# Editing a minibinder against a Calidithermus outer membrane beta-barrel domain protein

Target sequence: MQRVVVLALLGFFGLGQAQTFSLGGSLSAGSGSATTLEASLLLTAGDLLRAGPLGLDARAEANLLVAEGLGFSVGLAALATFGLEAFTAYAGPQLNAGVVPSGLTFGAVAGARYAIAPRAQAFGEVNFLFTQPLAWRLRAGVQFGF

Starting binder: SKELAYRVVGDAIDRKLELAEEALADEPDEDFERVKSVLRFQVRFAGAVVGDDDEDSRRALADILRKIDRAR

Modelled complex:
């Protein structure tokens, strides 16, 4: 499987197509067993695949959770996108790896972003965490293309 | 704690303002003001989540909002 991953990366890179990249920041709050503030830094590789209005984004994130103490996690998401002019809806799976405290959580993302300037987009999304019981976080942020 | 939460919010806003100033360096002020409006919303969202029922919290929120207002 390592060779398949390497070949996929080389094939993607060898397409010669400029990818969009965005760096964003968000604030979120959860409604599960505790209401907490979370600040996130998000890096999105946009339009890894594109078929008309449909696309695929990959996103990495680092999250600082402020609750009774500090928590830190990192995450990855694969997001199917549907774009209509300035508006893009997206949804897909996510994986979150807690560093402090440690732990692995699967989940899903659903959200939308809106272009507010050529290189700036506002976004809002909900993150579902497949815990027992199911948890969710409401996230609002801004991202910048480069 | 509320103090820590608002410190995190403030730092997050600082980073977003730095990114916005770089990303929108060649853009008209109108575009930058739209970003500032989104940031103000995020700060008020944070205030609703964390709570602003004490003077220290209200002062912290006001300071963050003032920082956004004064940006570029």
């Amino acid at each position: 499987m390592q060779r398949v991953v390497v070949l996929a990366l080389l094939g993607f890179f060898g397409l010669g197509q400029a990818q969009t990249f965005s760096l964003g920041g968000s604030l979120s709050a959860g409604s599960g067993s505790a209401t907490t503030l979370e600040a996130s830094l998000l890096l999105t590789a946009g339009d890894l695949l594109r078929a008309g209005p449909l696309g695929l984004d990959a996103r990495a994130e680092a999250n600082l959770l402020v609750a009774e103490g500090l928590g830190f996690s990192v995450g990855l998401a694969a997001l199917a996108t549907f774009g209509l002019e300035a508006f893009t809806a997206y949804a897909g799976p996510q994986l979150n790896a807690g560093v402090v405290p440690s732990g692995l959580t699967f989940g899903a993302v659903a959200g939308a972003r809106y272009a507010i300037a050529p290189r700036a987009q506002a976004f809002g999304e909900v993150n579902f965490l497949f815990t027992q019981p199911l948890a969710w976080r409401l996230r609002a942020g801004v991202q910048f293309g480069f | 704690s509320k103090e820590l939460a608002y410190r995190v919010v403030g730092d997050a806003i600082d980073r977003k303002l730095e990114l916005a100033e770089e990303a929108l360096a060649d853009e008209p002020d109108e575009d930058f003001e739209r970003v500032k409006s989104v940031l103000r919303f995020q700060v008020r969202f944070a205030g609703a989540v964390v709570g602003d029922d004490d003077e220290d919290s209200r002062r912290a929120l006001a300071d963050i909002l003032r920082k956004i207002d004064r940006a570029r």

All structures and binding outcomes here are predictions from modeled complexes, not measurements.

## Design 1: Arg34 to Ile

True or false: changing the binder's Arg34 to Ile strengthens binding over the starting reference.

Result: False; predicted binding is far weaker. Arg34, in helix 2, packs against target Ile116 and hydrogen-bonds to its backbone. Isoleucine's side chain cannot make that bond, which may explain why no reliable pose emerges.

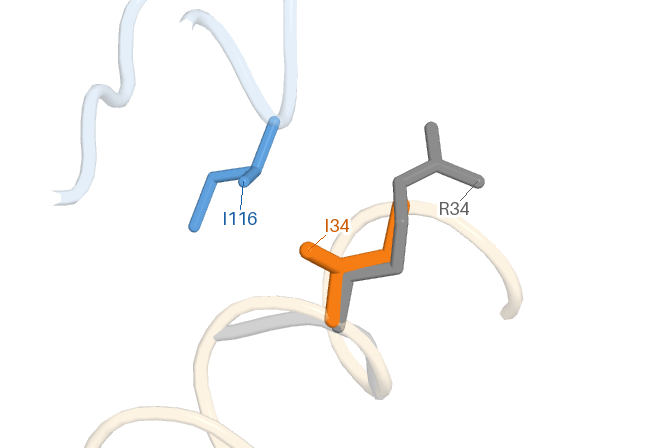
Arg34 to Ile overlaid on the earlier pose near Ile116, with the old side chain gray, the new one orange and the target blue. Throughout, dashed lines are the polar contacts of just the one model drawn; a bond that most other predictions lack is treated as absent in the text.

## Design 2: Leu61 to Val

Is binding preserved, improved or reduced following Leu61 to Val?

Result: Preserved, the model predicts. Neither side chain at this helix 3 position makes lasting target contact. The reference stands.

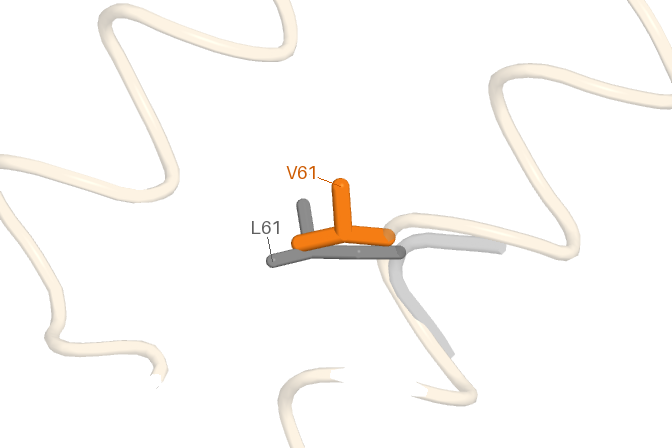
Leu61 to Val, with no target residue close enough to draw.

## Design 3: Glu27 to Asn, Val38 to Ala

Do these edits improve the fit to the target?

Result: No, predicted binding worsens. Loop residue 27 loosens its contact with target Pro118, and the smaller Ala38 in helix 2 only grazes target Ala122. Binder Leu24 also leaves target Phe144. Thinner packing probably outweighs a new hydrogen bond from binder Ala23's backbone to target Arg119.

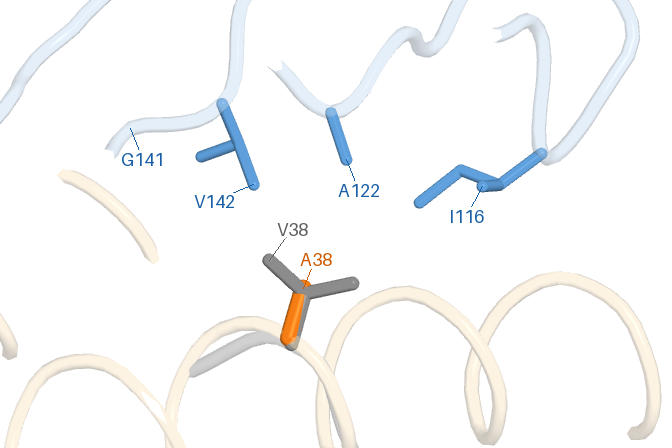
Val38 to Ala beside target Ile116, Ala122 and Val142.

## Design 4: Val8 to Trp, Phe45 to His

Would you keep this variant or drop it?

Result: Drop it; predicted binding suffers badly, with no dependable pose. In the reference, Val8 in helix 1 rests on target Leu64 and Val66, and Phe45 on target Ser28. Tryptophan may be too bulky or histidine too polar; the pair cannot be separated.

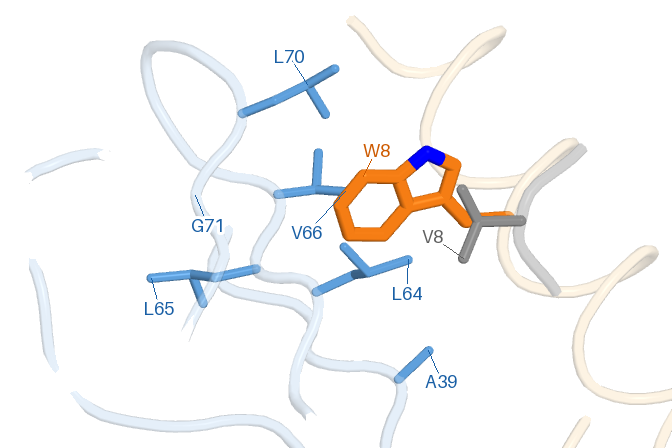
Val8 to Trp near target Leu64, Val66 and Leu70.

## Design 5: Leu4 to Ile, Ala12 to Ile

Is this variant going to bind worse?

Result: Yes, far worse in the prediction. In helix 1, Ile12 gains packing on target Ala39, but Ile4 only brushes target Val66 and Leu70, where leucine packed. Branching nearer the backbone may shorten its reach, though either edit could be responsible.

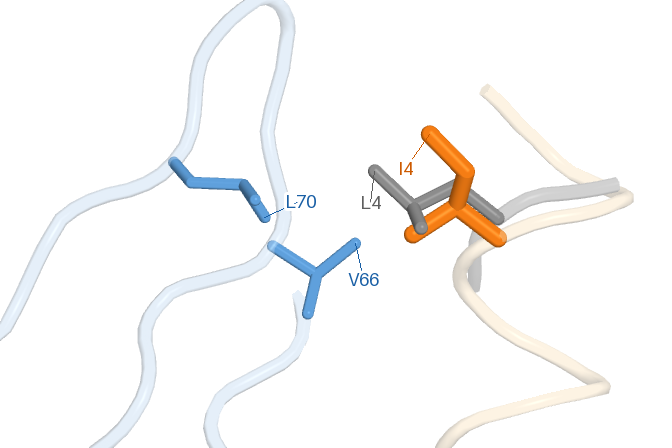
Leu4 to Ile beside target Val66 and Leu70.

## Design 6: Leu39 to Pro, Gln42 to His

True or false: these edits strengthen binding.

Result: False; predicted binding falls sharply, and the pose is uncertain. In the reference, Leu39 grazes target Val142, while Gln42 packs on target Ala140 and Gly141 and hydrogen-bonds to the latter's backbone. Proline could disrupt helix 2, and histidine may not reproduce that bond.

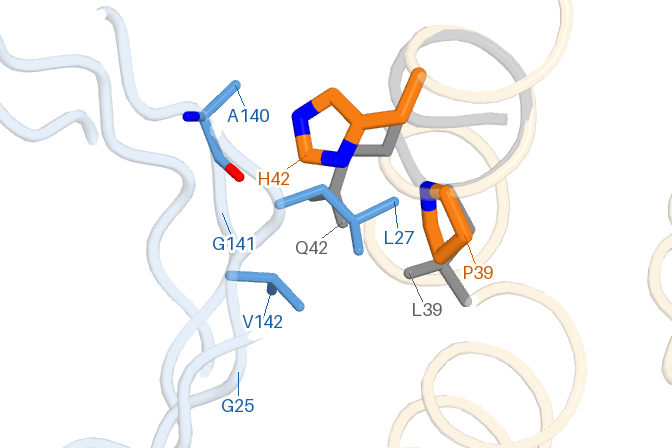
Leu39 to Pro and Gln42 to His overlaid on the earlier pose near target Ala140, Gly141 and Val142.

## Design 7: Leu19 to Asp

Does this edit preserve, improve or reduce binding?

Result: Predicted binding is greatly reduced, with no trustworthy pose. Leu19, in helix 1, lies against target Leu23 and Phe144. A charged carboxylate is probably costly to bury against these oily side chains.

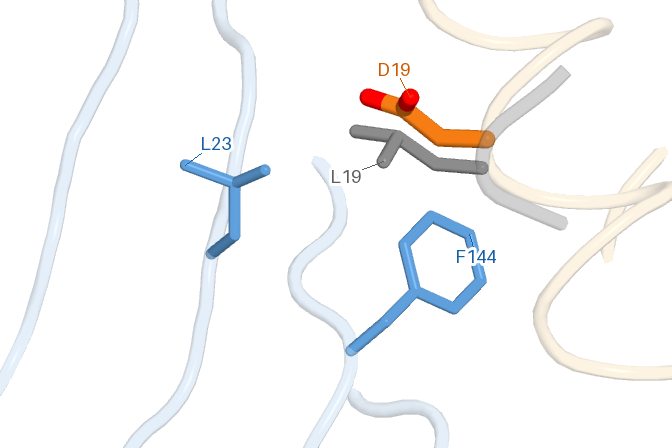
Leu19 to Asp near target Leu23 and Phe144.

## Design 8: Arg34 to Lys, Leu39 to Tyr

Do these edits improve complementarity at the interface?

Result: Yes, predicted binding improves, and this becomes the reference. Lys34 retains the packing and backbone hydrogen bond at target Ile116. Tyr39 packs on target Val142, which leucine only grazed, and binder Val35 and Val38 join it there. Some contacts lapse, including binder Val38 with target Ala122. Fuller coverage of Val142 is a plausible cause, though neither edit is tested alone.

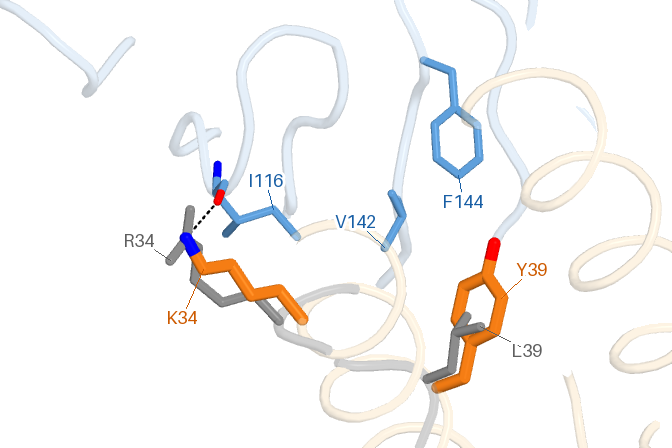
Arg34 to Lys and Leu39 to Tyr with target Ile116, Val142 and Phe144.

## Design 9: Lys34 to Arg, Gln42 to Glu

Would you keep or drop this pair?

Result: Keep it; predicted binding improves, making this the reference, with Tyr39 retained. Arg34 holds target Ile116 as lysine did. Glu42 gives up glutamine's hydrogen bond to the backbone of target Ala140 but packs on both Ala140 and Gly141. Binder Val38 and Phe45 also settle on target Ala122 and Ser28, respectively. Helix 2 may sit better, but the credit cannot be divided.

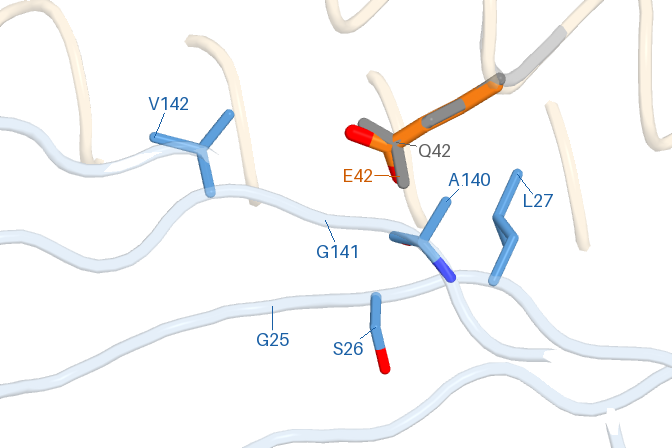
Gln42 to Glu near target Leu27, Ala140 and Gly141.

## Design 10: Glu42 to Asp

Will this variant bind worse than the reference?

Result: Yes, it is predicted to bind far worse, with no reliable pose. Aspartate keeps the charge but is one carbon shorter, so reaching target Ala140 and Gly141 probably matters. It is also a poorer helix former.

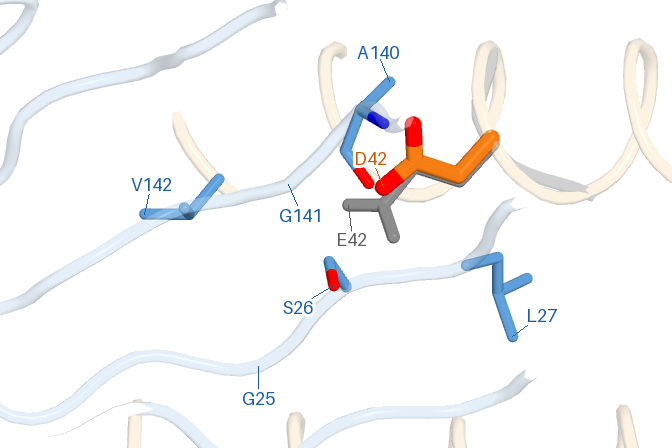
Glu42 to Asp overlaid on the earlier pose near target Leu27, Ala140 and Gly141.

## Design 11: Glu27 to Asn, Phe45 to Leu

True or false: this pair strengthens binding.

Result: False; predicted binding is essentially unchanged, so the reference stays. Position 27 loses a salt bridge to target Arg119, and position 45 loses its packing on target Ser28, Ala29 and Leu138. New contacts may compensate: binder Val9 meets target Leu37, and binder Glu42 hydrogen-bonds to the backbone of target Leu27.

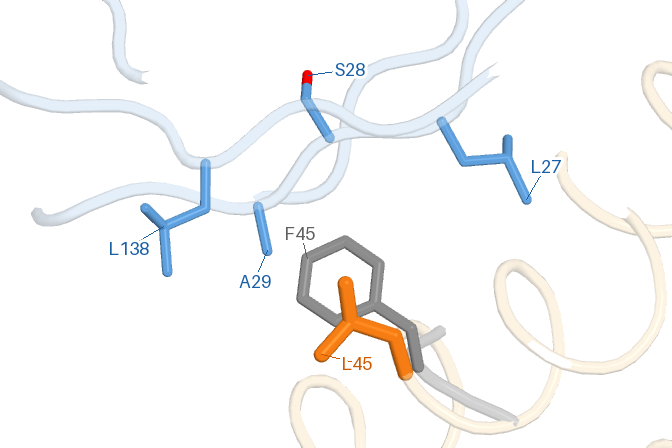
Phe45 to Leu near target Ser28, Ala29 and Leu138.

## Design 12: Ala23 to Ser, Asp31 to Glu

Is binding preserved, improved or reduced after these edits?

Result: Reduced, and heavily so in the model. Ser23, in helix 1, still packs on target Phe144, and Glu31, in helix 2, adds target Pro118 to its contact with Ala117. Binder Phe45 leaves target Ser28, but the contacts hardly explain so large a drop.

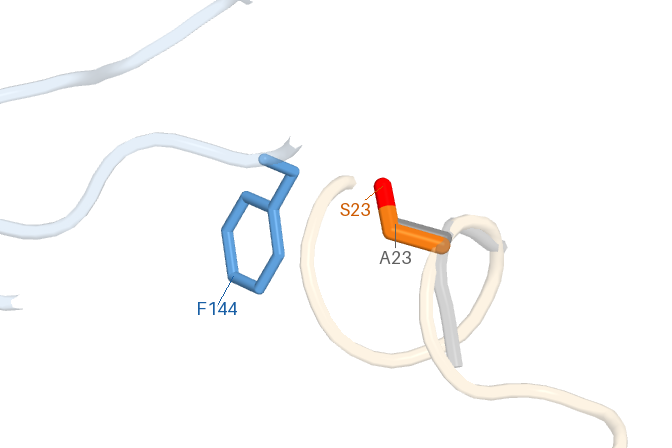
Ala23 to Ser beside target Phe144.

## Design 13: Lys16 to Met

Does this edit give a better match to the target?

Result: Yes, predicted binding improves, and this becomes the reference. Met16, in helix 1, loses lysine's hydrogen bond to the backbone of target Gly25 but still packs there. Binder Glu42 gains a hydrogen bond to target Leu27's backbone. Glycine leaves the strand exposed, and a flexible, uncharged side chain may cover it at less cost than a charged one.

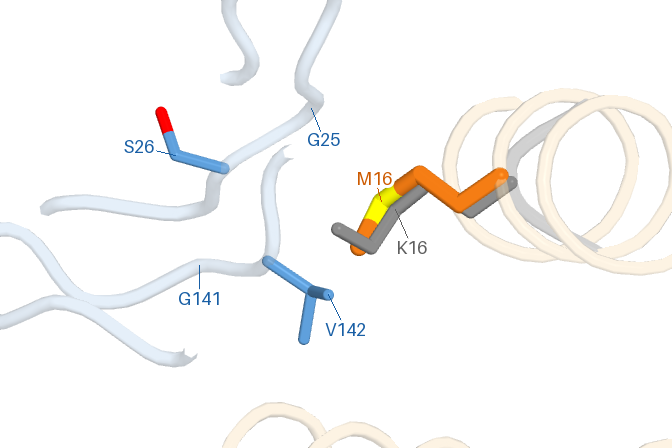
Lys16 to Met near target Gly25, Ser26 and Val142.

## Design 14: Glu27 to Asp, Ala46 to Met

Is this variant one to keep or drop?

Result: Either way; predicted binding barely shifts, and the reference stays. Asp27 forms a salt bridge with target Arg119. Met46, in helix 2, packs on target Leu27, Ser28 and Leu37, where alanine made little contact. Binder Phe45 loses target Ser28, however, perhaps offsetting the gains.

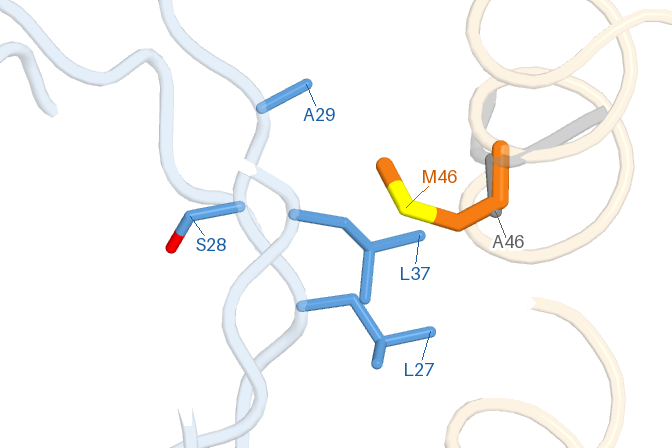
Ala46 to Met with target Leu27, Ser28 and Leu37.

## Design 15: Leu24 to Ala

Is this variant going to bind worse?

Result: No, about equally well in the prediction, so the reference stands. Ala24, late in helix 1, only skims target Phe144, where leucine packed. Other binder residues also cover that ring, which may make Leu24 dispensable.

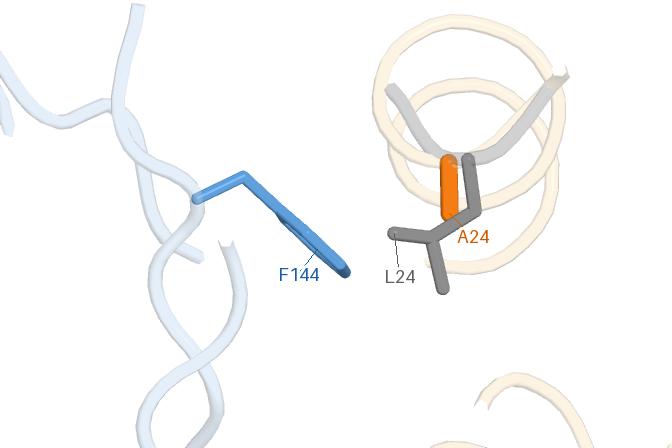
Leu24 to Ala beside target Phe144.

## Design 16: Val9 to Phe

True or false: this edit tightens binding.

Result: False; predicted binding weakens. Phe9 packs on target Leu37 as valine does, but binder Leu4 loses target Gly69 and Leu70. The larger ring may push the start of helix 1 away.

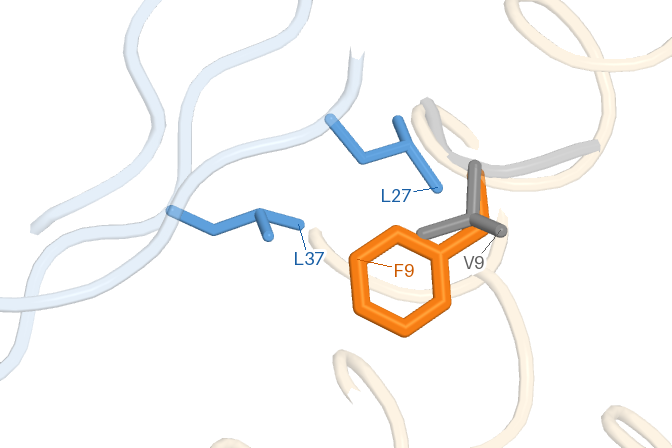
Val9 to Phe near target Leu27 and Leu37.

## Design 17: Ala5 to Leu, Ala46 to Gly

Do these edits preserve, improve or reduce binding?

Result: They greatly reduce predicted binding. Leu5 fills in against target Leu37 and Val66, while Gly46 scarcely reaches Leu37. Binder Glu42 switches its hydrogen bond from target Leu27 to Gly141, and binder Phe45 leaves target Ser28. Glycine may loosen helix 2, or leucine may shift the pose.

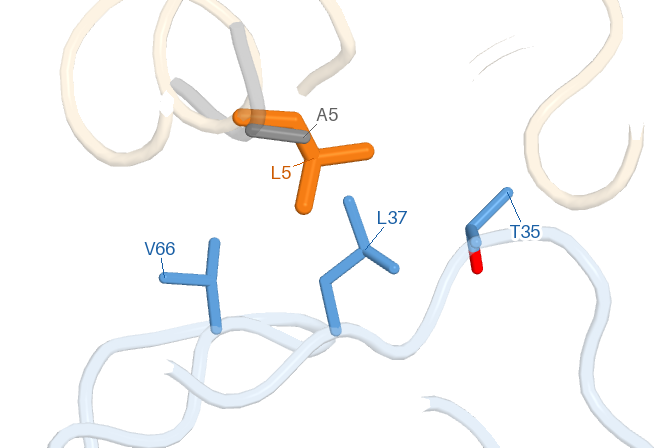
Ala5 to Leu near target Leu37 and Val66.

## What the target wants from a binder

The best overall is Design 13, carrying Met16, Tyr39 and Glu42, with Arg34 restored. Its interface is confidently modeled, and its predicted binding is far better than the start's.

Final binder: SKELAYRVVGDAIDRMLELAEEALADEPDEDFERVKSVYRFEVRFAGAVVGDDDEDSRRALADILRKIDRAR

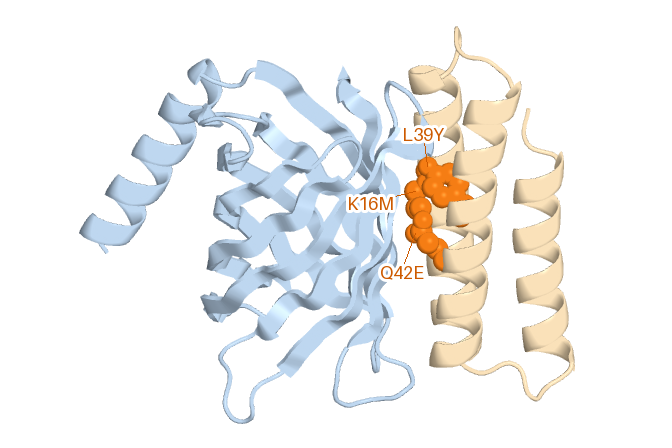
The final complex, with the target pale blue, the binder pale orange and the side chains changed from the start as orange spheres.

The predictions favor mostly nonpolar side chains laid against the barrel's strands. In helix 1, that means Leu4, Val8 and Val9 over target Leu37, Leu64, Val66 and Leu70, methionine at 16 over target Gly25, and Leu19 against target Leu23 and Phe144. In helix 2, Val35, Val38 and Tyr39 cover target Val142.

The favored polar residues are long enough to reach the target's backbone: arginine or lysine at 34 for Ile116, and glutamate at 42 for Leu27. Positions 24 and 61 tolerate smaller side chains, and a salt bridge from position 27 shows no clear benefit.

The predictions argue against aspartate at 19 or 42, isoleucine at 34 and phenylalanine at 9. Proline or glycine within helix 2 and tryptophan at 8 also look risky, although each is tested only alongside another edit.